Interviewer: The target is Thoeris anti-defense 2-like domain-containing protein: MRFEDALAALKMGDAVARSGWNGTGMFIVLMPALYLPPFNTQDTARKVNDRTAKWIGKDTPLDCQPYIAMFTAQKQWQPGWVASQADLLADDWVVVPVEA

The starting antibody Fv, numbered sequentially along each chain, is: VH: EVQLQESGPSLVKPSQTLSLTCSVTGDSVTSLRWSWIRKFPGNKLEYMGYIDYGGETLYHPSLKSRISITRDTSKNQHYLQLSSVTTEDTATYYCANYNFTYWGEGTLVTVSA VL: DIVLTQSPATLSVTPGDSVSLSCRASQSVSEFLHWYQQKSHESPRLLIKYIDLRLSGIPSRFSGSGSGTDFTLSINSVETEDFGMYFCQQSYNELLTFGGGTKLEIK

Structure prediction before any mutation:
């Protein structure tokens, strides 16, 4: 499929890859926006951590816009994947199965 | 295991507001989209709309003036309100997750005088 | 709206028969065509996404094919548990639409 169709699949919560990545296990996903309550929020572990609070303050929420992330061939997550022009113009995009 | 369950009144009078709750258990589901779908008598399915992770909504154009989808992330619930109902709003109402792999059991709402 | 037209409306078969259910879109939906099963008193169950990608736990007797505007769900050797409603659904645009359904019933 073309990238415009791959992007539509990403918005449906599916992972996509280029078939030209040849079994490296690489794929990209859409990470949705993330809202976390401030570090000083009581009674929840789901809040801004101390690493992030150092930069934004203990009373500031994290309001994170959506981004695309890549699962790399080294089995690491790369937040903020950036498409090359070759990626944008490619037609070898495929939906890949992700285990539930 | 992710589970969804609709709840609310089974009988609503014309001109009232239909209010339903979708309760989600087994996972945090703040990631993408939460949808409401209804099934009319005669097996016709209608996609009503969604609320996304950022709180943005999309509604079926025929419902836009009467529908509201909201959520409470601390309770892991989302809500449907449909105002000014008529007998034509009689249907089974379902909630579903972003990729439609999980659906609630459905709740029949009858609109009758 | 993208209209999905399913045919036939009702399909009466004997267990062991092989069947094909048709879904036709009013415009191209690319690969964004999905199939659901709904049995009596149950919620819809996603069987196949993106034309031919069978979900985990779905029997191999279910398969999908087609492209663009014309799509087919095939059931090879229908079992008694397969009777019920079948719907196609498109996700090509944000206003998702469903087909009118095909009822698979015992002859």

Designer: All structures and binding effects here are computational predictions, not experimental measurements.

Interviewer: Does heavy F100Y + light Y50F make the binder stick better? The start has no reliable pose, so neither residue has an assigned partner.

Designer: No, predicted binding is worse. This variant, which adds one hydroxyl and removes another, also lacks a reliable pose, so contacts cannot explain the result.

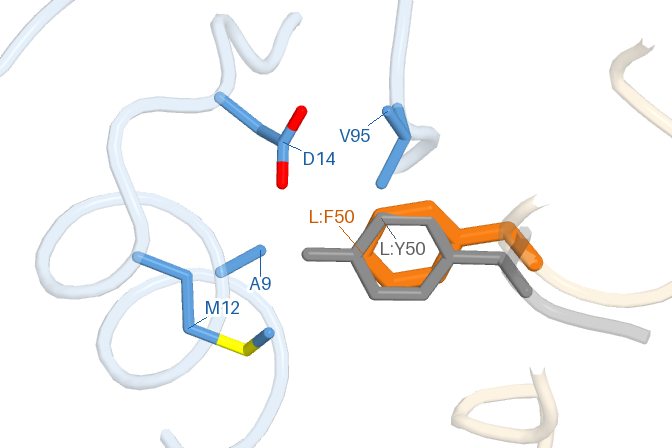
Light Y50F near target Ala9, Asp14 and Val95, with old side chains gray, new ones orange and target residues blue. Each close-up shows one of several predicted models, with close polar atoms joined by dashes; the text counts only contacts that most of the models share.

Interviewer: Would you expect heavy Y53W + light Y92K to help? Again, the old contacts are unknown.

Designer: Yes, it should help, and it becomes the current lead. Heavy Trp53 rests on target Pro66, and light Lys92 forms a salt bridge with target Asp5. A broad ring against proline and a complementary charge plausibly anchor the pose together.

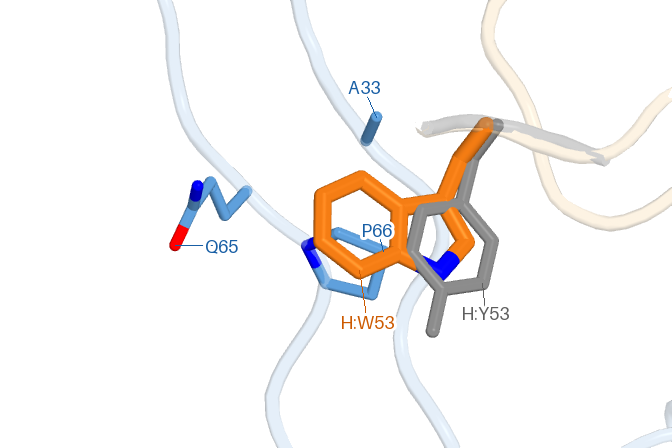
Heavy Y53W near target Ala33 and Pro66, with the old binder superimposed on the new pose.

Interviewer: Can heavy Y98T + light Y50S be regarded as beneficial? Heavy Tyr98 touches target Gly13; light Tyr50 packs against target Ala9, Asp14 and Val95 and hydrogen-bonds to that aspartate.

Designer: No, it is predicted to be detrimental. No dependable pose emerges, perhaps because serine cannot span the surface that light Tyr50 covers.

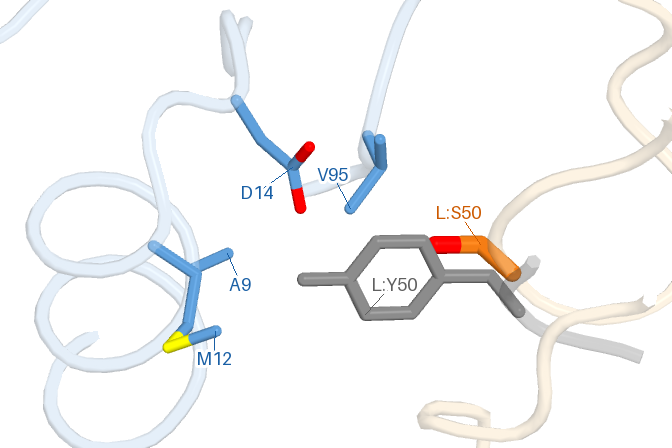
Light Y50S near target Ala9, Asp14 and Val95.

Interviewer: Gain, loss or neutral for light F32W + K49Y? Light Phe32 lies against target Asp5 and Ala8, and framework light Lys49 pairs with target Asp14.

Designer: A large predicted loss, with no settled pose. Tryptophan may crowd the target's helix, and tyrosine gives up a salt bridge; this variant cannot separate those effects.

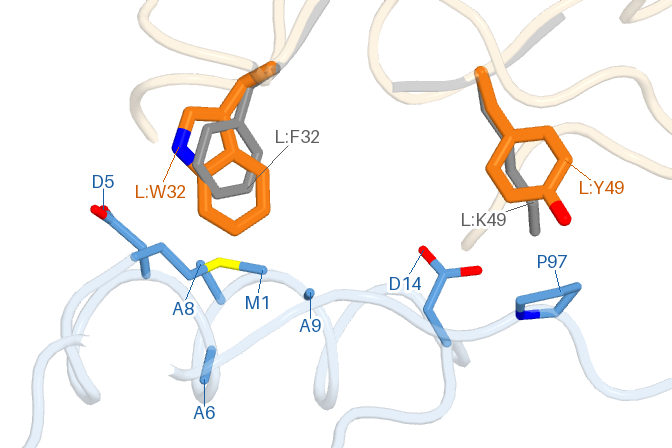
Light F32W + K49Y near target Asp5, Ala8 and Asp14, overlaid on the earlier pose.

Interviewer: Does heavy Y98S + light L96F bind better? Heavy Tyr98 contacts target Gly13, while light Leu96 has no steady partner.

Designer: Yes, predicted binding goes up, making this the current lead. Heavy Ser98 hydrogen-bonds to the backbone of target Met12, heavy Asn99 gains a backbone-to-backbone bond there, and light Phe96 packs against that methionine. The smaller serine probably lets the loop approach, while the ring suits methionine's greasy side chain.

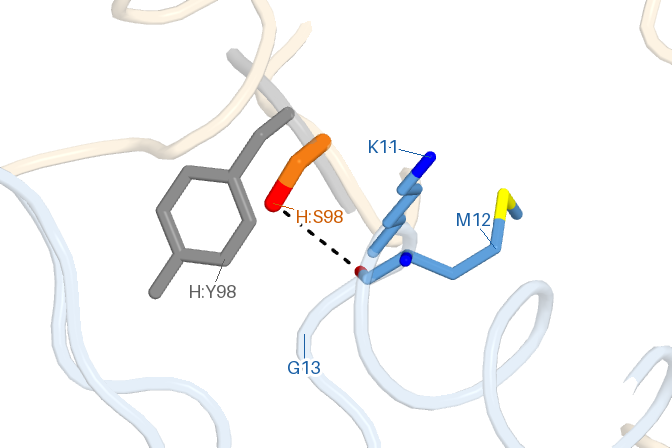
Heavy Y98S near target Met12 and Gly13.

Interviewer: Does light F32W + K92H improve the grip? Both old residues meet target Asp5, by packing and a salt bridge respectively.

Designer: No, modelled binding is far worse and the pose becomes uncertain. Mostly uncharged histidine is a poor substitute for lysine, and tryptophan may again be too bulky.

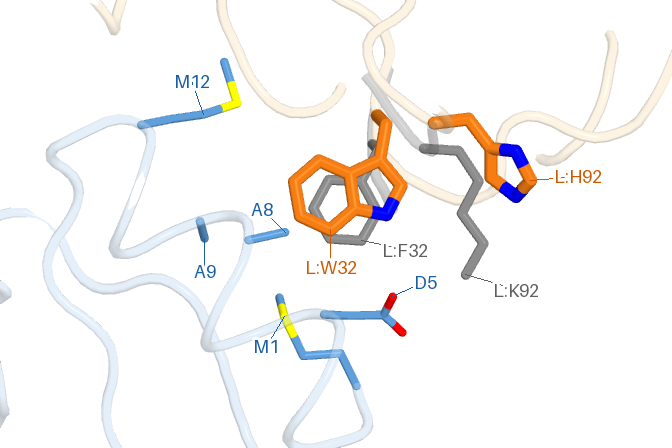
Light F32W + K92H near target Asp5 and Ala8.

Interviewer: Should heavy L32E + light F96N help? Heavy Leu32 sits against target Leu30 and Pro32, and light Phe96 against target Met12.

Designer: No, it should hinder engagement. Neither new residue holds a steady contact, although heavy Trp53 picks up target Pro32. Polar side chains seem ill suited to these hydrophobic patches.

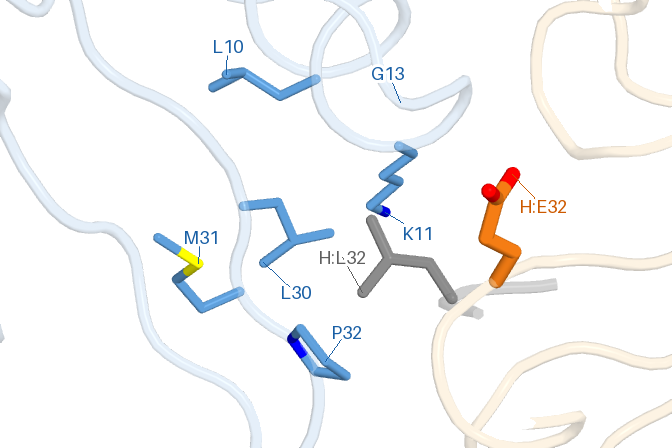
Heavy L32E near target Leu30 and Pro32.

Interviewer: Is heavy T30R + light Y50L beneficial? Heavy Thr30 grazes target Pro32 and Ala33; light Tyr50 covers target Ala9, Asp14 and Val95.

Designer: No, it is predicted to be strongly detrimental, leaving no trustworthy pose. Leucine offers neither a flat ring nor a hydrogen bond, though the long arginine could also interfere.

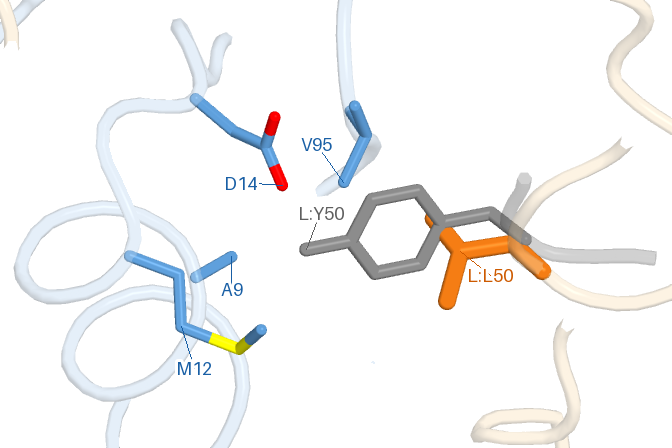
Light Y50L near target Ala9, Asp14 and Val95.

Interviewer: How would you label light Y50I + S56G? Light Tyr50 bonds to target Asp14, while light Ser56 only brushes target Ala100.

Designer: A large computed loss, without a clear pose. Since the serine touches so little, I suspect the missing tyrosine, although glycine could loosen the loop.

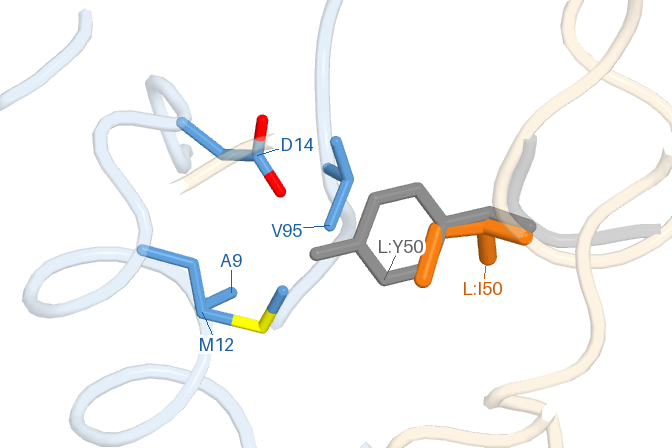
Light Y50I near target Ala9, Asp14 and Val95.

Interviewer: Does binding rise with light F32Y + Y50R? The old rings lie on target Asp5 and on the target's Ala9, Asp14 and Val95 patch, respectively.

Designer: No, predicted binding falls sharply, and no pose is convincing. Arginine could in principle pair with aspartate but may fit the nonpolar neighbors poorly; the added hydroxyl at light 32 may also crowd.

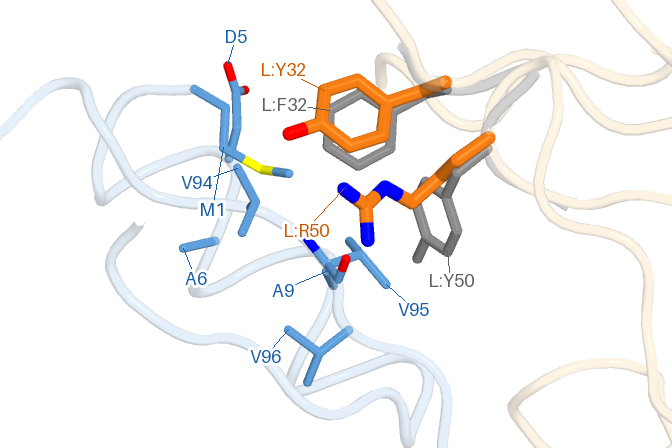
Light F32Y + Y50R near target Asp5, Ala9 and Val95, overlaid on the earlier pose.

Interviewer: Does light Y50I + L53A stick better? Both old residues touch target Val95, and the tyrosine also reaches target Ala9 and Asp14.

Designer: No, it is predicted to bind far worse, with its placement unresolved. Shrinking both side chains probably uncovers the valine, and isoleucine cannot hydrogen-bond to the aspartate.

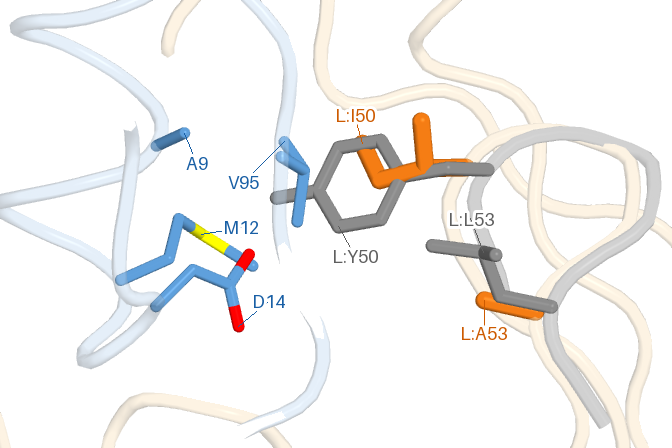
Light Y50I + L53A near target Asp14 and Val95.

Interviewer: Would you expect light F32L + K49Y to help? Light Phe32 packs against target Asp5, and light Lys49 forms a salt bridge with target Asp14.

Designer: Yes, it should help greatly, and it becomes the current lead. Light Leu32 keeps the Asp5 contact, while light Tyr49 merely skims target Asp14 and Pro97. Light Ser30 gains a hydrogen bond to target Asp5; heavy Arg33 and Asn99 now pack against target Lys11 and Met12, respectively. K49Y also accompanied F32W in a large predicted loss, so the smaller leucine may be what lets the helix settle in.

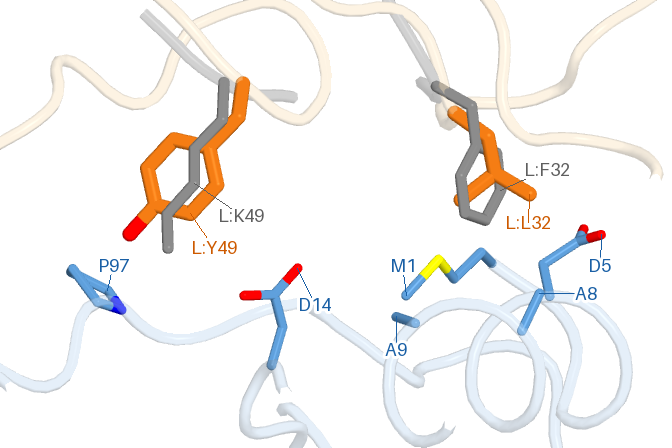
Light F32L + K49Y near target Asp5, Asp14 and Pro97.

Interviewer: Is heavy R33F + light L53I an advantage? Heavy Arg33 leans on target Lys11, and light Leu53 on target Val95.

Designer: No, it is predicted to be inconsequential. Light Ile53 keeps the valine contact. Heavy Phe33 reaches target Met12 while heavy Asn99 stops packing there, apparently an even trade.

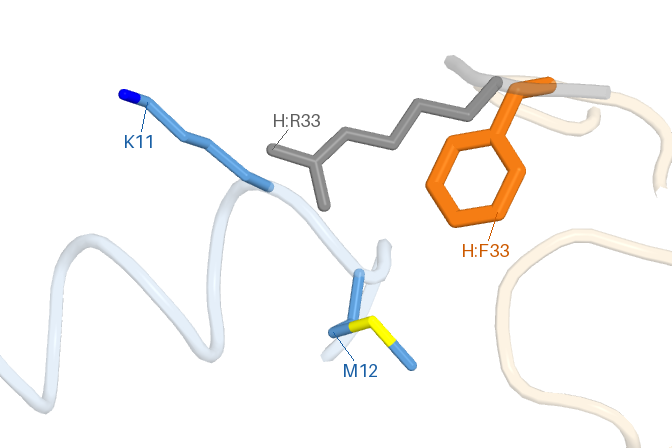
Heavy R33F near target Lys11 and Met12.

Interviewer: Gain, loss or neutral for heavy S98D + light S91A? Heavy Ser98 bonds to target Met12's backbone, and light Ser91 packs against the same residue.

Designer: A predicted loss. Heavy Asp98 touches the methionine without that hydrogen bond, light Ala91 loses steady contact, and heavy Asn99 loses its packing. Aspartate cannot donate a bond as serine can, which may loosen this site.

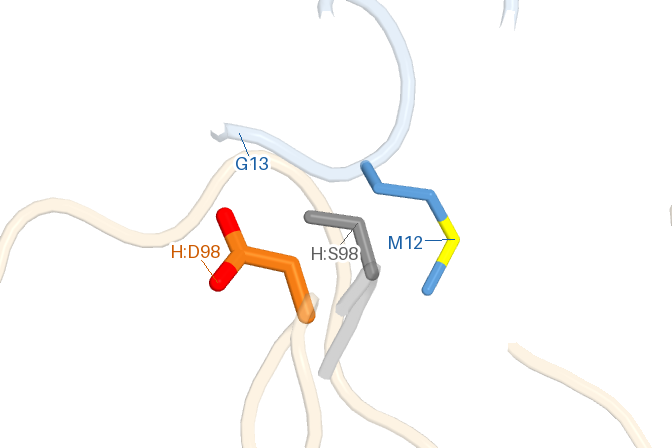
Heavy S98D near target Met12 and Gly13.

Interviewer: Does light Y49S + S91T bind better? Light Tyr49 grazes target Asp14 and Pro97; light Ser91 contacts target Met12.

Designer: No, predicted binding stays about the same. Light Thr91 preserves the methionine contact, light Ser49 has no steady partner, and heavy Leu32 slips off target Lys11. The ring at light 49 appears dispensable.

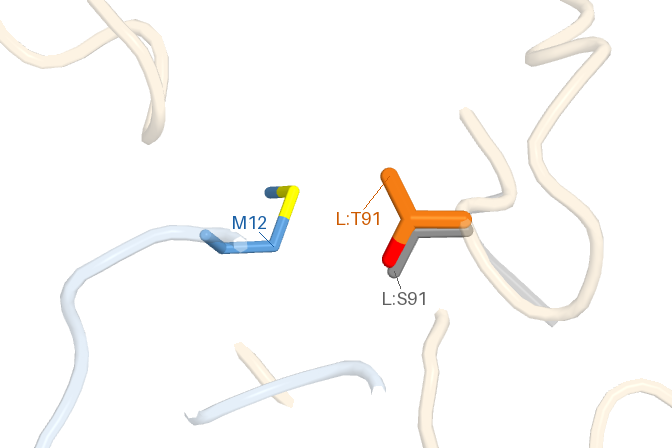
Light S91T near target Met12.

Interviewer: Does heavy N99I + light Y50L tighten binding? Heavy Asn99 packs and backbone-bonds with target Met12, and both old residues hydrogen-bond to target Asp14.

Designer: No, computed binding is much worse, with no credible pose. Neither replacement side chain can hydrogen-bond, which may leave the aspartate's charge poorly satisfied.

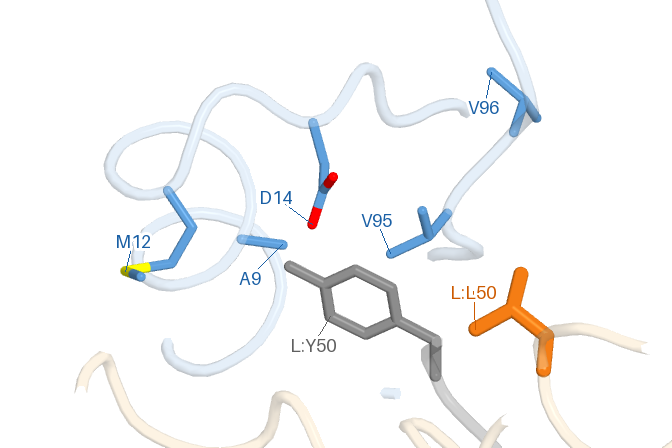
Light Y50L near target Met12, Asp14 and Val95.

Interviewer: Should heavy W53E + light Y50L aid engagement? Heavy Trp53 covers target Ala33 and Pro66; light Tyr50 covers target Ala9, Asp14 and Val95.

Designer: No, it should hinder it severely, and the pose is undetermined. Two aromatic contacts go at once, and glutamate probably suits the alanine and proline surface poorly.

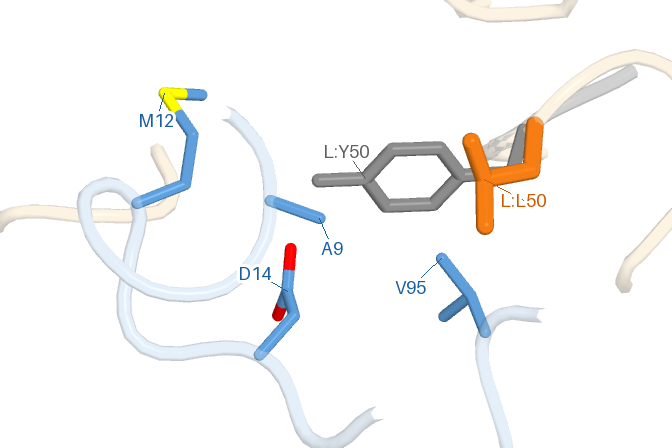
Light Y50L near target Ala9, Asp14 and Val95, overlaid on the earlier pose.

Interviewer: Can heavy L32G + light Y50W be considered beneficial? Heavy Leu32 contacts target Lys11, Leu30 and Pro32, while light Tyr50 occupies its usual patch around target Asp14.

Designer: No, it is predicted to be very detrimental. Light Trp50 keeps the Asp14 hydrogen bond and packs against target Met1, Ala9 and Val95, but heavy Gly32 scarcely reaches target Pro32. Heavy Ser98 gains packing on target Met12, while heavy Arg33 loses target Lys11 and light Glu31 loses target Met1. Removing leucine may be the main cost, though tryptophan could also shift the fit.

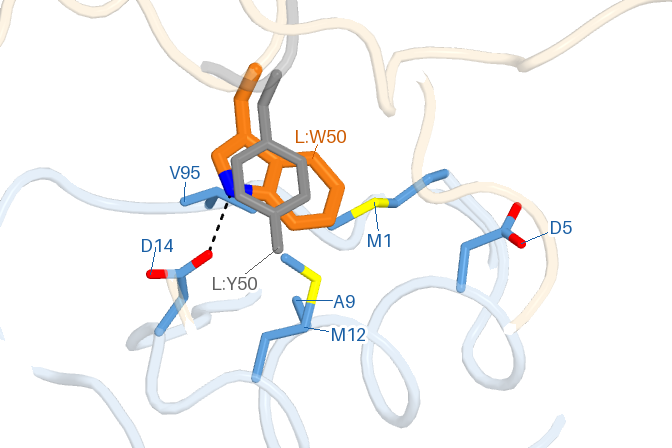
Light Y50W near target Met1, Ala9, Asp14 and Val95.

Interviewer: Which design comes out best?

Designer: The one carrying heavy Y53W + Y98S and light F32L + K49Y + Y92K + L96F. It is predicted to bind far better than the start, with moderate confidence in its interface.

Its sequence is: VH: EVQLQESGPSLVKPSQTLSLTCSVTGDSVTSLRWSWIRKFPGNKLEYMGYIDWGGETLYHPSLKSRISITRDTSKNQHYLQLSSVTTEDTATYYCANSNFTYWGEGTLVTVSA VL: DIVLTQSPATLSVTPGDSVSLSCRASQSVSELLHWYQQKSHESPRLLIYYIDLRLSGIPSRFSGSGSGTDFTLSINSVETEDFGMYFCQQSKNELFTFGGGTKLEIK

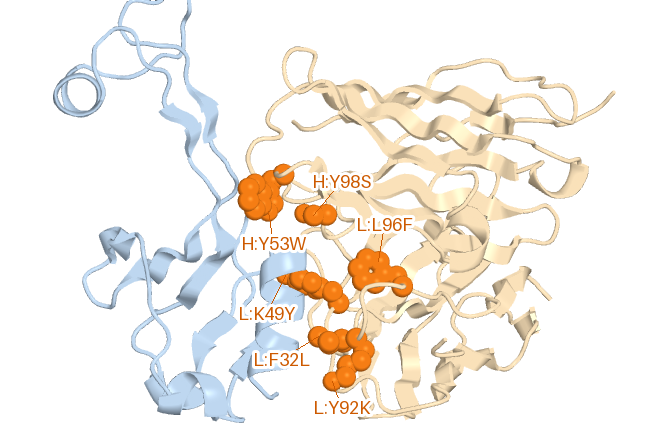
The whole final complex, with the target pale blue, the binder pale orange and side chains differing from the start as orange spheres.

Interviewer: What does this target want from a binder?

Designer: The predictions favor enclosing target Met12, with an aromatic at light 96, packing from heavy Phe100, serine or threonine at light 91, and backbone hydrogen bonds from heavy Ser98 and Asn99. At target Asp5, they favor positive light Lys92, hydrogen-bonding light Ser30 and compact light Leu32.

They also favor keeping light Tyr50, whose ring and hydroxyl suit target Ala9, Val95 and Asp14. Every variant replacing it fares worse, though always alongside another swap. Hydrophobic heavy Leu32 and Trp53 cover the target's Leu30, Pro32, Ala33 and Pro66, while light 53 takes leucine or isoleucine against target Val95. Heavy 33 and light 49 look tolerant.

Because the swaps come in pairs, individual credit remains an inference. The predictions argue against large rings at light 32, aspartate at heavy 98, stripping target Asp14 of hydrogen-bond partners, and polar or tiny replacements on the hydrophobic patches.